Student: The target is a ribosomal L7Ae/L30e/S12e/Gadd45 family protein from a Candidatus Woesearchaeota archaeon, possibly just one domain. The binder is an antibody Fv.

Target: MSETTDIRKTIRDKKVYYGADITLKMIKTGSAHEVFVASNCPERIKRDLRRNCQIANTKLNELEENNEELGNICKKPFSVSVLCY

Starting design: VH: QVQLVQSGAEVKKPGASVKVSCKASGYNFTRSGIHWVRQAPGQGLEWIGKILLFFLTIHFNQKFEDRATLTVDRSTSTVYMELSSLRSEDTAVYYCAKAHQGILEYWGQGTTVTVSS VL: DIQMTQSPSSLSASVGDRVTITCRTSGNIDNGLAWYQQKPGKAPKLLIYNTNNLADAVPSRFSGSGSGTDYTLTISSLQPEDFATYYCQHNSGSSLTFGGGTKVEIK

Predicted starting complex, target first:
């Protein structure tokens, strides 16, 4: 029924990596299962993520949540623009 | 084709509540956000709040936090905005709008709510 | 919260005129300043996003510019269909704020 990923459960159960650089590296090496990007992430970075996720056939979720909202969802004391697991 | 269809006009008395629906079609509802904006007669646009559907993130303009509620029925791709304790000042056209990257790309047709004794 | 002051509140212009509308913010804003057009009895329509990007199907006579606290919408050669009210909008954290509007009327 729901098509959404329960990121809260994933954060609890799996190692999550934060940041555009590590995420792009993990996409390129085939290590990223699913990628999330905040709405206010710079467009240049979003374009890189789209291209690399398409090549690697990696699921990309372009969120409407901004980096502060995503940080709160991940329960981090910092803003989160990009994450993967 | 992206389309937002809102429920029909409402006439309410002060102190009542109103619930306006916004049915979305033509895009991935789950990855989107719906914002609510109102416009009193002869006035500008006033943001009420948003519901971001992927994680069910809800935020309100502070002015409305105590009286507004946003809910969703995922099975019908419909968002509801409820405003309680209505006053004559709440007379307005209420719009839902689909957000993309925090920008309101597509708007519903508007729902006129009239609050009068 | 960031306050937005739109000026002028109204203006009169003729077809073919160059029109400039200003949105001034009380502090530096994030990306996401947008401009909307609204005709009477209609919902607003997105014109410009992220300061200077035209939305789909928006004529090239519309342009946006600005940085910091000063932003403008320019119509290079006003057409009959451009008589409308224009609003700027930005996101501040999780909130969204509109300017007060600028009504463009026939002279």
């Amino acid at each position: 029924m729901s098509e959404t990923t329960d990121i809260r459960k994933t954060i609890r159960d799996k190692k999550v990596y934060y940041g555009a650089d590590i995420t792009l590296k993990m996409i390129k090496t085939g290590s990223a299962h699913e990628v999330f990007v905040a709405s206010n992430c710079p467009e240049r970075i979003k374009r890189d993520l789209r291209r690399n996720c398409q090549i690697a056939n990696t699921k990309l979720n372009e969120l409407e949540e901004n980096n502060e909202e995503l940080g709160n969802i991940c329960k981090k004391p910092f803003s989160v623009s990009v994450l993967c697991y | 084709q992206v389309q937002l269809v809102q429920s029909g006009a409402e006439v309410k008395k002060p102190g009542a509540s109103v619930k306006v629906s916004c049915k979305a079609s033509g895009y991935n509802f789950t990855r989107s956000g719906i914002h609510w904006v109102r416009q009193a007669p002869g006035q500008g646009l006033e943001w009420i709040g948003k519901i971001l559907l992927f994680f069910l993130t809800i935020h309100f303009n502070q002015k409305f936090e105590d009286r507004a509620t946003l809910t969703v029925d995922r099975s019908t791709s419909t968002v509801y905005m409820e405003l309680s304790s209505l006053r004559s000042e709440d007379t307005a056209v209420y719009y839902c709008a689909k957000a993309h990257q925090g920008i309101l790309e597509y708007w519903g047709q508007g729902t006129t709510v009239t609050v009068s004794s | 919260d960031i306050q937005m002051t739109q000026s002028p509140s109204s203006l009169s212009a003729s077809v073919g005129d160059r029109v400039t509308i200003t949105c001034r913010t009380s502090g530096n804003i994030d990306n996401g300043l947008a401009w909307y057009q609204q005709k009477p009895g209609k919902a607003p329509k997105l014109l410009i996003y992220n300061t200077n990007n035209l939305a789909d199907a928006v004529p090239s006579r519309f342009s946006g510019s600005g940085s910091g606290t000063d932003y403008t919408l320019t119509i290079s050669s006003l057409q009959p269909e451009d008589f409308a009210t224009y609003y700027c909008q930005h996101n501040s954290g999780s909130s969204l704020t509109f300017g007060g509007g600028t009504k463009v009327e026939i002279k």

Where is the site?

Tutor: It centres on the acidic stretch from Glu62 to Glu69, flanked by the N-terminal region and the loop around Asn40. Binder residues carry HC (heavy chain) or LC (light chain), and numbering is sequential along each chain. Structures and binding effects alike are computed from a model of the interface, not measured.

Student: The first step puts histidine in place of HC Gly33, which grazes Glu64, and lysine in place of LC Ser94, which hydrogen-bonds to Glu69.

Tutor: The pair is predicted to weaken binding greatly, and no reliable pose emerges. Either larger side chain might crowd the interface, but their effects cannot be separated.

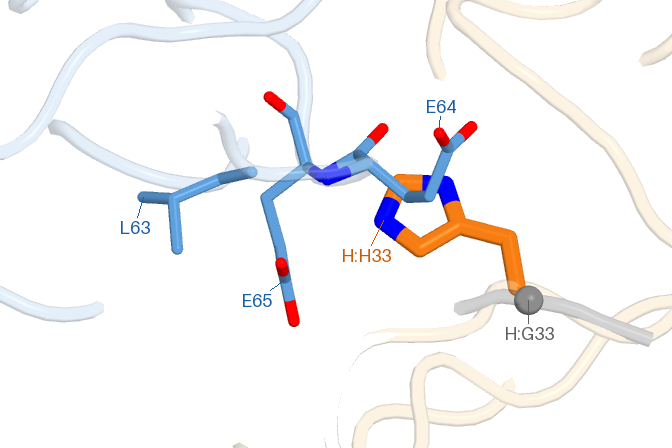
Histidine replacing HC Gly33, overlaid on the earlier pose near Glu64, with the old residue gray, the new orange and the target blue. These views use one predicted model apiece and draw its polar contacts as dashes; the description keeps to bonds found in a majority of the models.

Student: What about arginine in place of HC Phe55? This CDR-H2 ring rests against Ile7, Phe36, Leu63, Glu65 and Ile73.

Tutor: The predicted effect is strongly negative, with no trustworthy pose. A charged group probably suits this largely hydrophobic patch poorly.

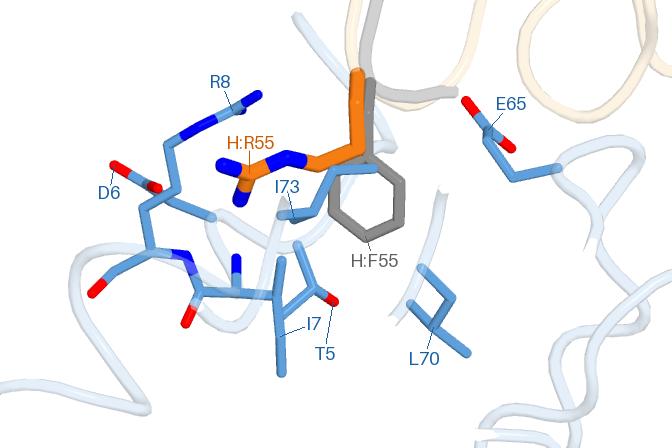
Arginine replacing HC Phe55, overlaid on the earlier pose near Ile7, Glu65 and Ile73.

Student: And histidine in place of that same HC Phe55?

Tutor: It underperforms in silico. Histidine hydrogen-bonds to the Ile7 backbone but loses Phe36 and Leu63, suggesting that the smaller, more polar ring covers the patch less well.

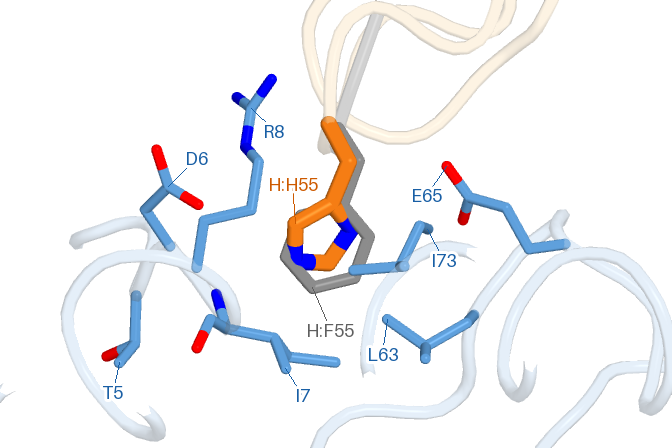
Histidine replacing HC Phe55, with Ile7, Leu63, Glu65 and Ile73.

Student: Next is valine in place of HC Leu52, which lies against Glu64 and Glu65.

Tutor: That is expected to reduce affinity. Valine keeps both contacts, but the pose shifts, and HC Phe54 and HC Phe55 leave Leu63. Branching close to the backbone may fit awkwardly here.

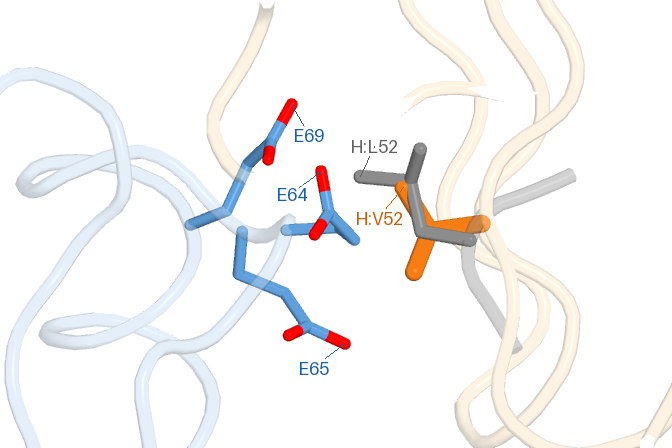
Valine replacing HC Leu52, with Glu64, Glu65 and Glu69.

Student: How about glutamine in place of HC Asn28, a CDR-H1 residue without lasting target contact?

Tutor: Predicted binding is essentially unchanged. Glutamine finds no stable partner either, so the starting design remains the current lead.

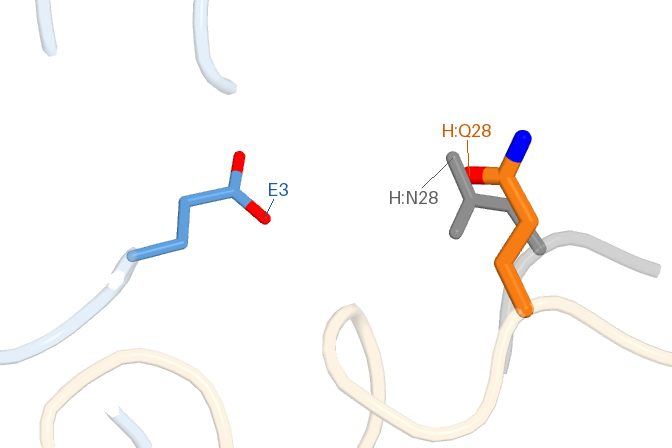
Glutamine replacing HC Asn28, with Glu3.

Student: What does alanine in place of HC Leu52 do, against those same glutamates?

Tutor: It outperforms in silico and becomes the current lead. Alanine still touches Glu64 and Glu65, while HC Lys50 gains a hydrogen bond to the Glu64 backbone and LC Ser94 loses its bond to Glu69. Valine also allows that lysine bond, so the likelier advantage is a small, unbranched side chain letting the loop settle.

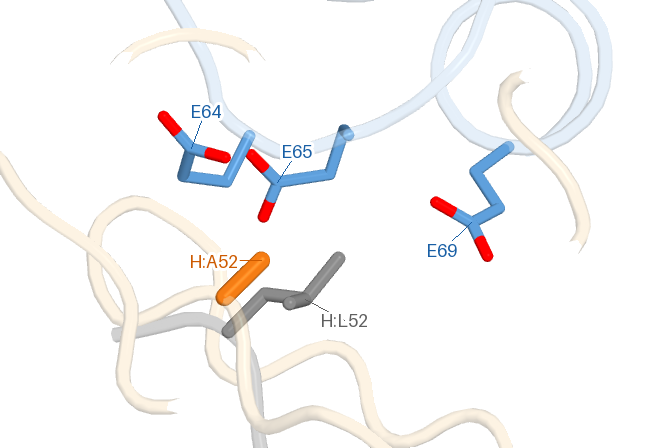
Alanine replacing HC Leu52, with Glu64, Glu65 and Glu69.

Student: In CDR-H3, consider histidine in place of HC Gly102, whose backbone hydrogen-bonds to Glu64.

Tutor: The predicted effect is negative. Histidine keeps that bond and adds others to Ser39 and the Glu64 backbone, though LC Asn50 stops packing against Glu43. The contacts do not clearly explain the decline.

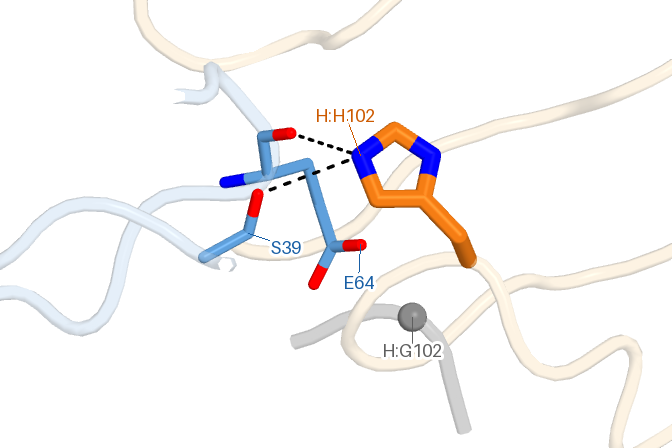
Histidine replacing HC Gly102, with Ser39 and Glu64.

Student: And glutamine in place of HC Lys50, which forms a salt bridge with Glu69 and bonds to the Glu64 backbone?

Tutor: Binding is predicted to weaken. Glutamine only brushes Glu64. HC Thr57 and HC His59 pick up hydrogen bonds to Glu69, but these apparently cannot replace a positive charge on this acidic surface.

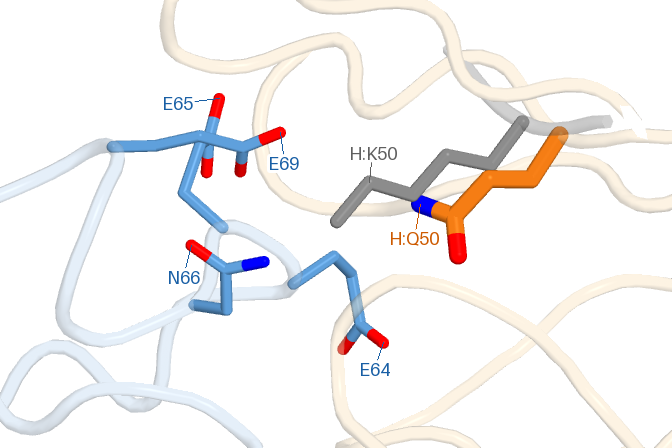
Glutamine replacing HC Lys50, with Glu64 and Glu69.

Student: In CDR-L3, what about glycine in place of LC Ser92, which hardly reaches Asn40?

Tutor: This substitution is expected to enhance affinity and joins HC Ala52 in the current lead. The glycine backbone hydrogen-bonds to Asn40, while LC Gly93 releases Asn66. Added flexibility may let the loop turn toward Asn40.

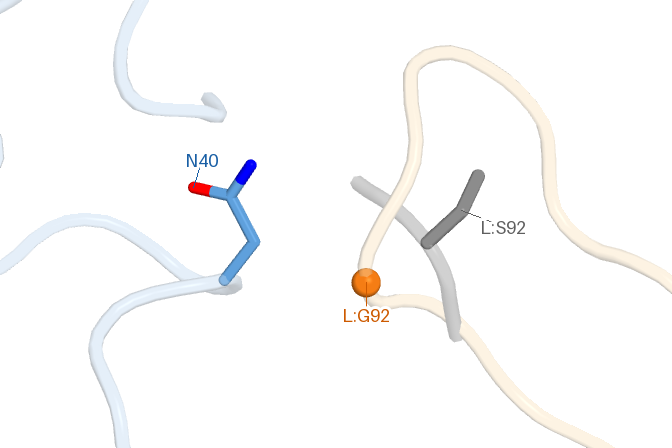
Glycine replacing LC Ser92, with Asn40.

Student: Then comes threonine in place of LC Asn31, which skims the stretch from Ser39 to Glu43.

Tutor: The predicted effect is neutral, so the current lead stays. Threonine rests against Asn40, evidently adding little.

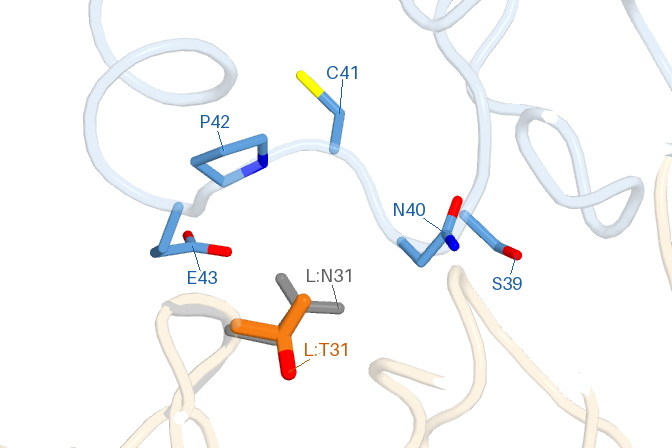
Threonine replacing LC Asn31, with Ser39 through Glu43.

Student: What of isoleucine in place of HC Gln101? The glutamine hydrogen-bonds to Lys46 and the backbones of Val37 and Leu63, and leans on Glu62.

Tutor: It underperforms badly in silico. Isoleucine touches Ser39 and keeps a backbone bond to Glu64, but its hydrocarbon side chain cannot make the amide's hydrogen bonds. HC His100 also loses its bond to Glu62. Losing this polar network is the likely cost.

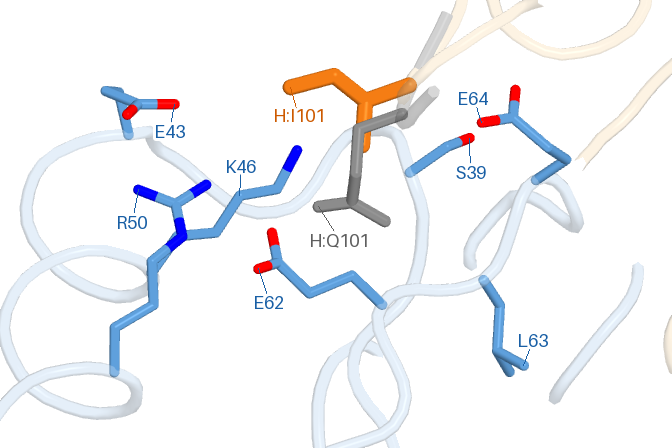
Isoleucine replacing HC Gln101, with Ser39, Lys46, Glu62, Leu63 and Glu64.

Student: The next step pairs tyrosine in place of HC Phe55 with lysine in place of HC His59. The phenylalanine now contacts Ile7, Arg8, Leu63, Glu65 and Ile73; the histidine just grazes Glu69.

Tutor: Together they are predicted to strengthen binding, and both enter the current lead. Tyrosine gives up Leu63 but keeps the other packing and hydrogen-bonds to the backbones of Thr5 and Ile7. It may combine a full-sized ring with a useful hydroxyl. Lysine scarcely touches Glu69, though its charge could suit the acidic surroundings. Neither can be credited alone.

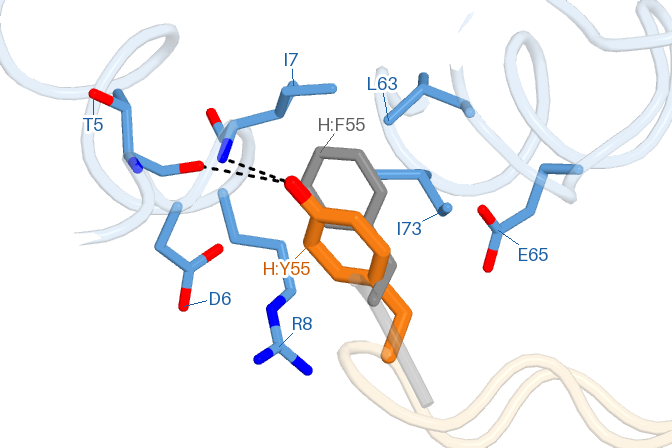
Tyrosine replacing HC Phe55, with Thr5, Ile7, Arg8, Glu65 and Ile73.

Student: In CDR-L2, how does arginine in place of LC Asn50 fare? The asparagine packs against Glu43 and hydrogen-bonds to it.

Tutor: Expected affinity holds steady, and the current lead stands. Arginine forms a salt bridge with Glu43 but also approaches the target's Arg50, so attraction and repulsion may cancel.

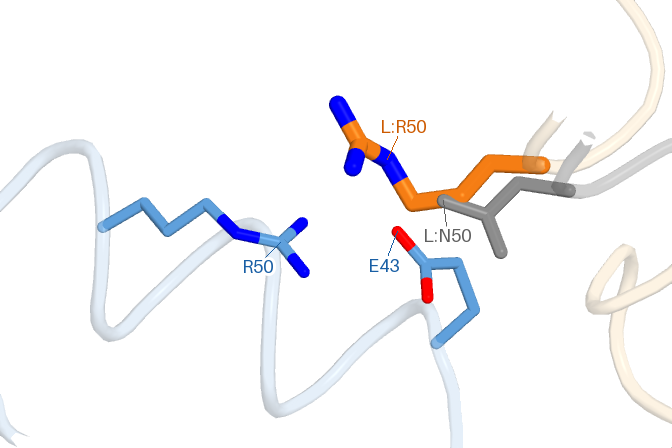
Arginine replacing LC Asn50, with the target's Glu43 and Arg50.

Student: And glycine in place of LC Asn31, still lightly touching Ser39 through Glu43?

Tutor: It performs about equally in silico and is not kept. Glycine only brushes Glu43, while LC Asp30 gains a salt bridge with Arg44. As with threonine, this side chain seems to matter little.

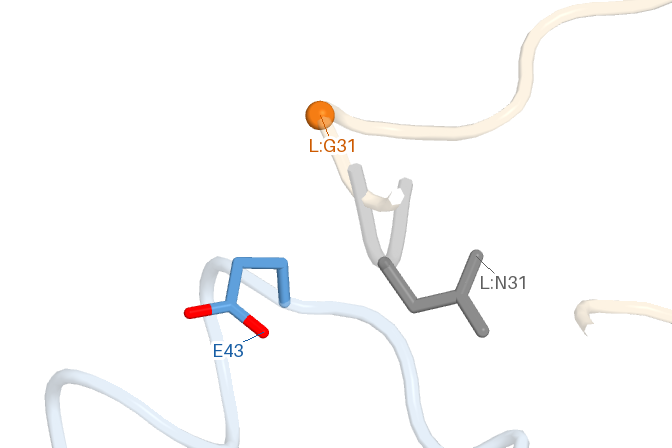
Glycine replacing LC Asn31 near Glu43, with the old binder overlaid on the new pose.

Student: What about histidine in place of LC Asp30, which rests on Pro42 and shares a backbone-to-backbone hydrogen bond with Glu43?

Tutor: No real change in binding is predicted. Histidine preserves both contacts, which probably depend little on side-chain identity. Nearby, LC Gly92 loses its bond to Asn40 and LC Ser94 gains one to Asn66.

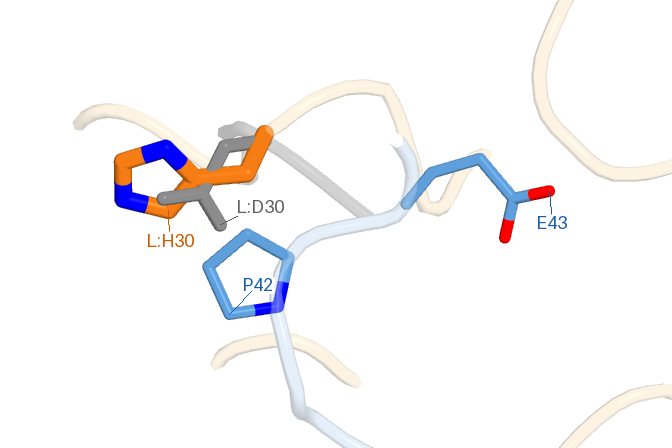
Histidine replacing LC Asp30, with Pro42 and Glu43.

Student: Which design comes out best overall?

Tutor: The one carrying HC Ala52, HC Tyr55, HC Lys59 and LC Gly92. It far outperforms the start in silico, with a confidently modelled interface.

Final design: VH: QVQLVQSGAEVKKPGASVKVSCKASGYNFTRSGIHWVRQAPGQGLEWIGKIALFYLTIKFNQKFEDRATLTVDRSTSTVYMELSSLRSEDTAVYYCAKAHQGILEYWGQGTTVTVSS VL: DIQMTQSPSSLSASVGDRVTITCRTSGNIDNGLAWYQQKPGKAPKLLIYNTNNLADAVPSRFSGSGSGTDYTLTISSLQPEDFATYYCQHNGGSSLTFGGGTKVEIK

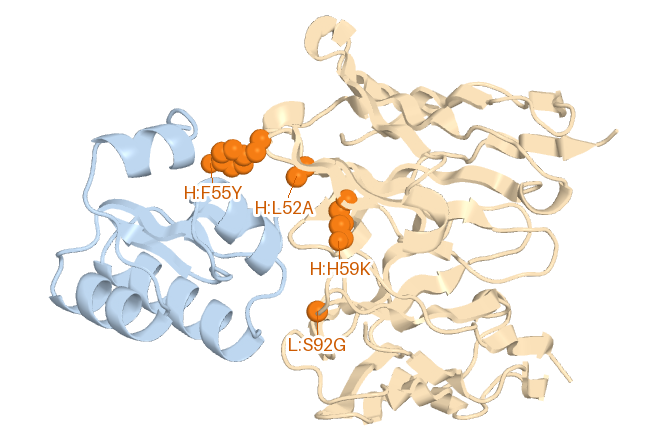
The final complex, with the target pale blue, the binder pale orange and the substituted side chains as orange spheres.

Student: So what does this target want from a binder?

Tutor: The predictions favor a large aromatic ring at HC 55 against Ile7 and Ile73, a positive charge at HC 50 facing Glu69, and glutamine at HC 101 to bond with Lys46 and the target's backbone. They favor small residues alongside: alanine at HC 52, and glycine at HC 102 and LC 92. Tyrosine at HC 55 and lysine at HC 59 are supported only as a pair. HC 28 and LC 30, 31 and 50 tolerate the substitutions tried.

They disfavor arginine or histidine at HC 55, valine at HC 52, histidine at HC 102, a neutral replacement for HC Lys50, a hydrophobic one for HC Gln101, and HC His33 combined with LC Lys94.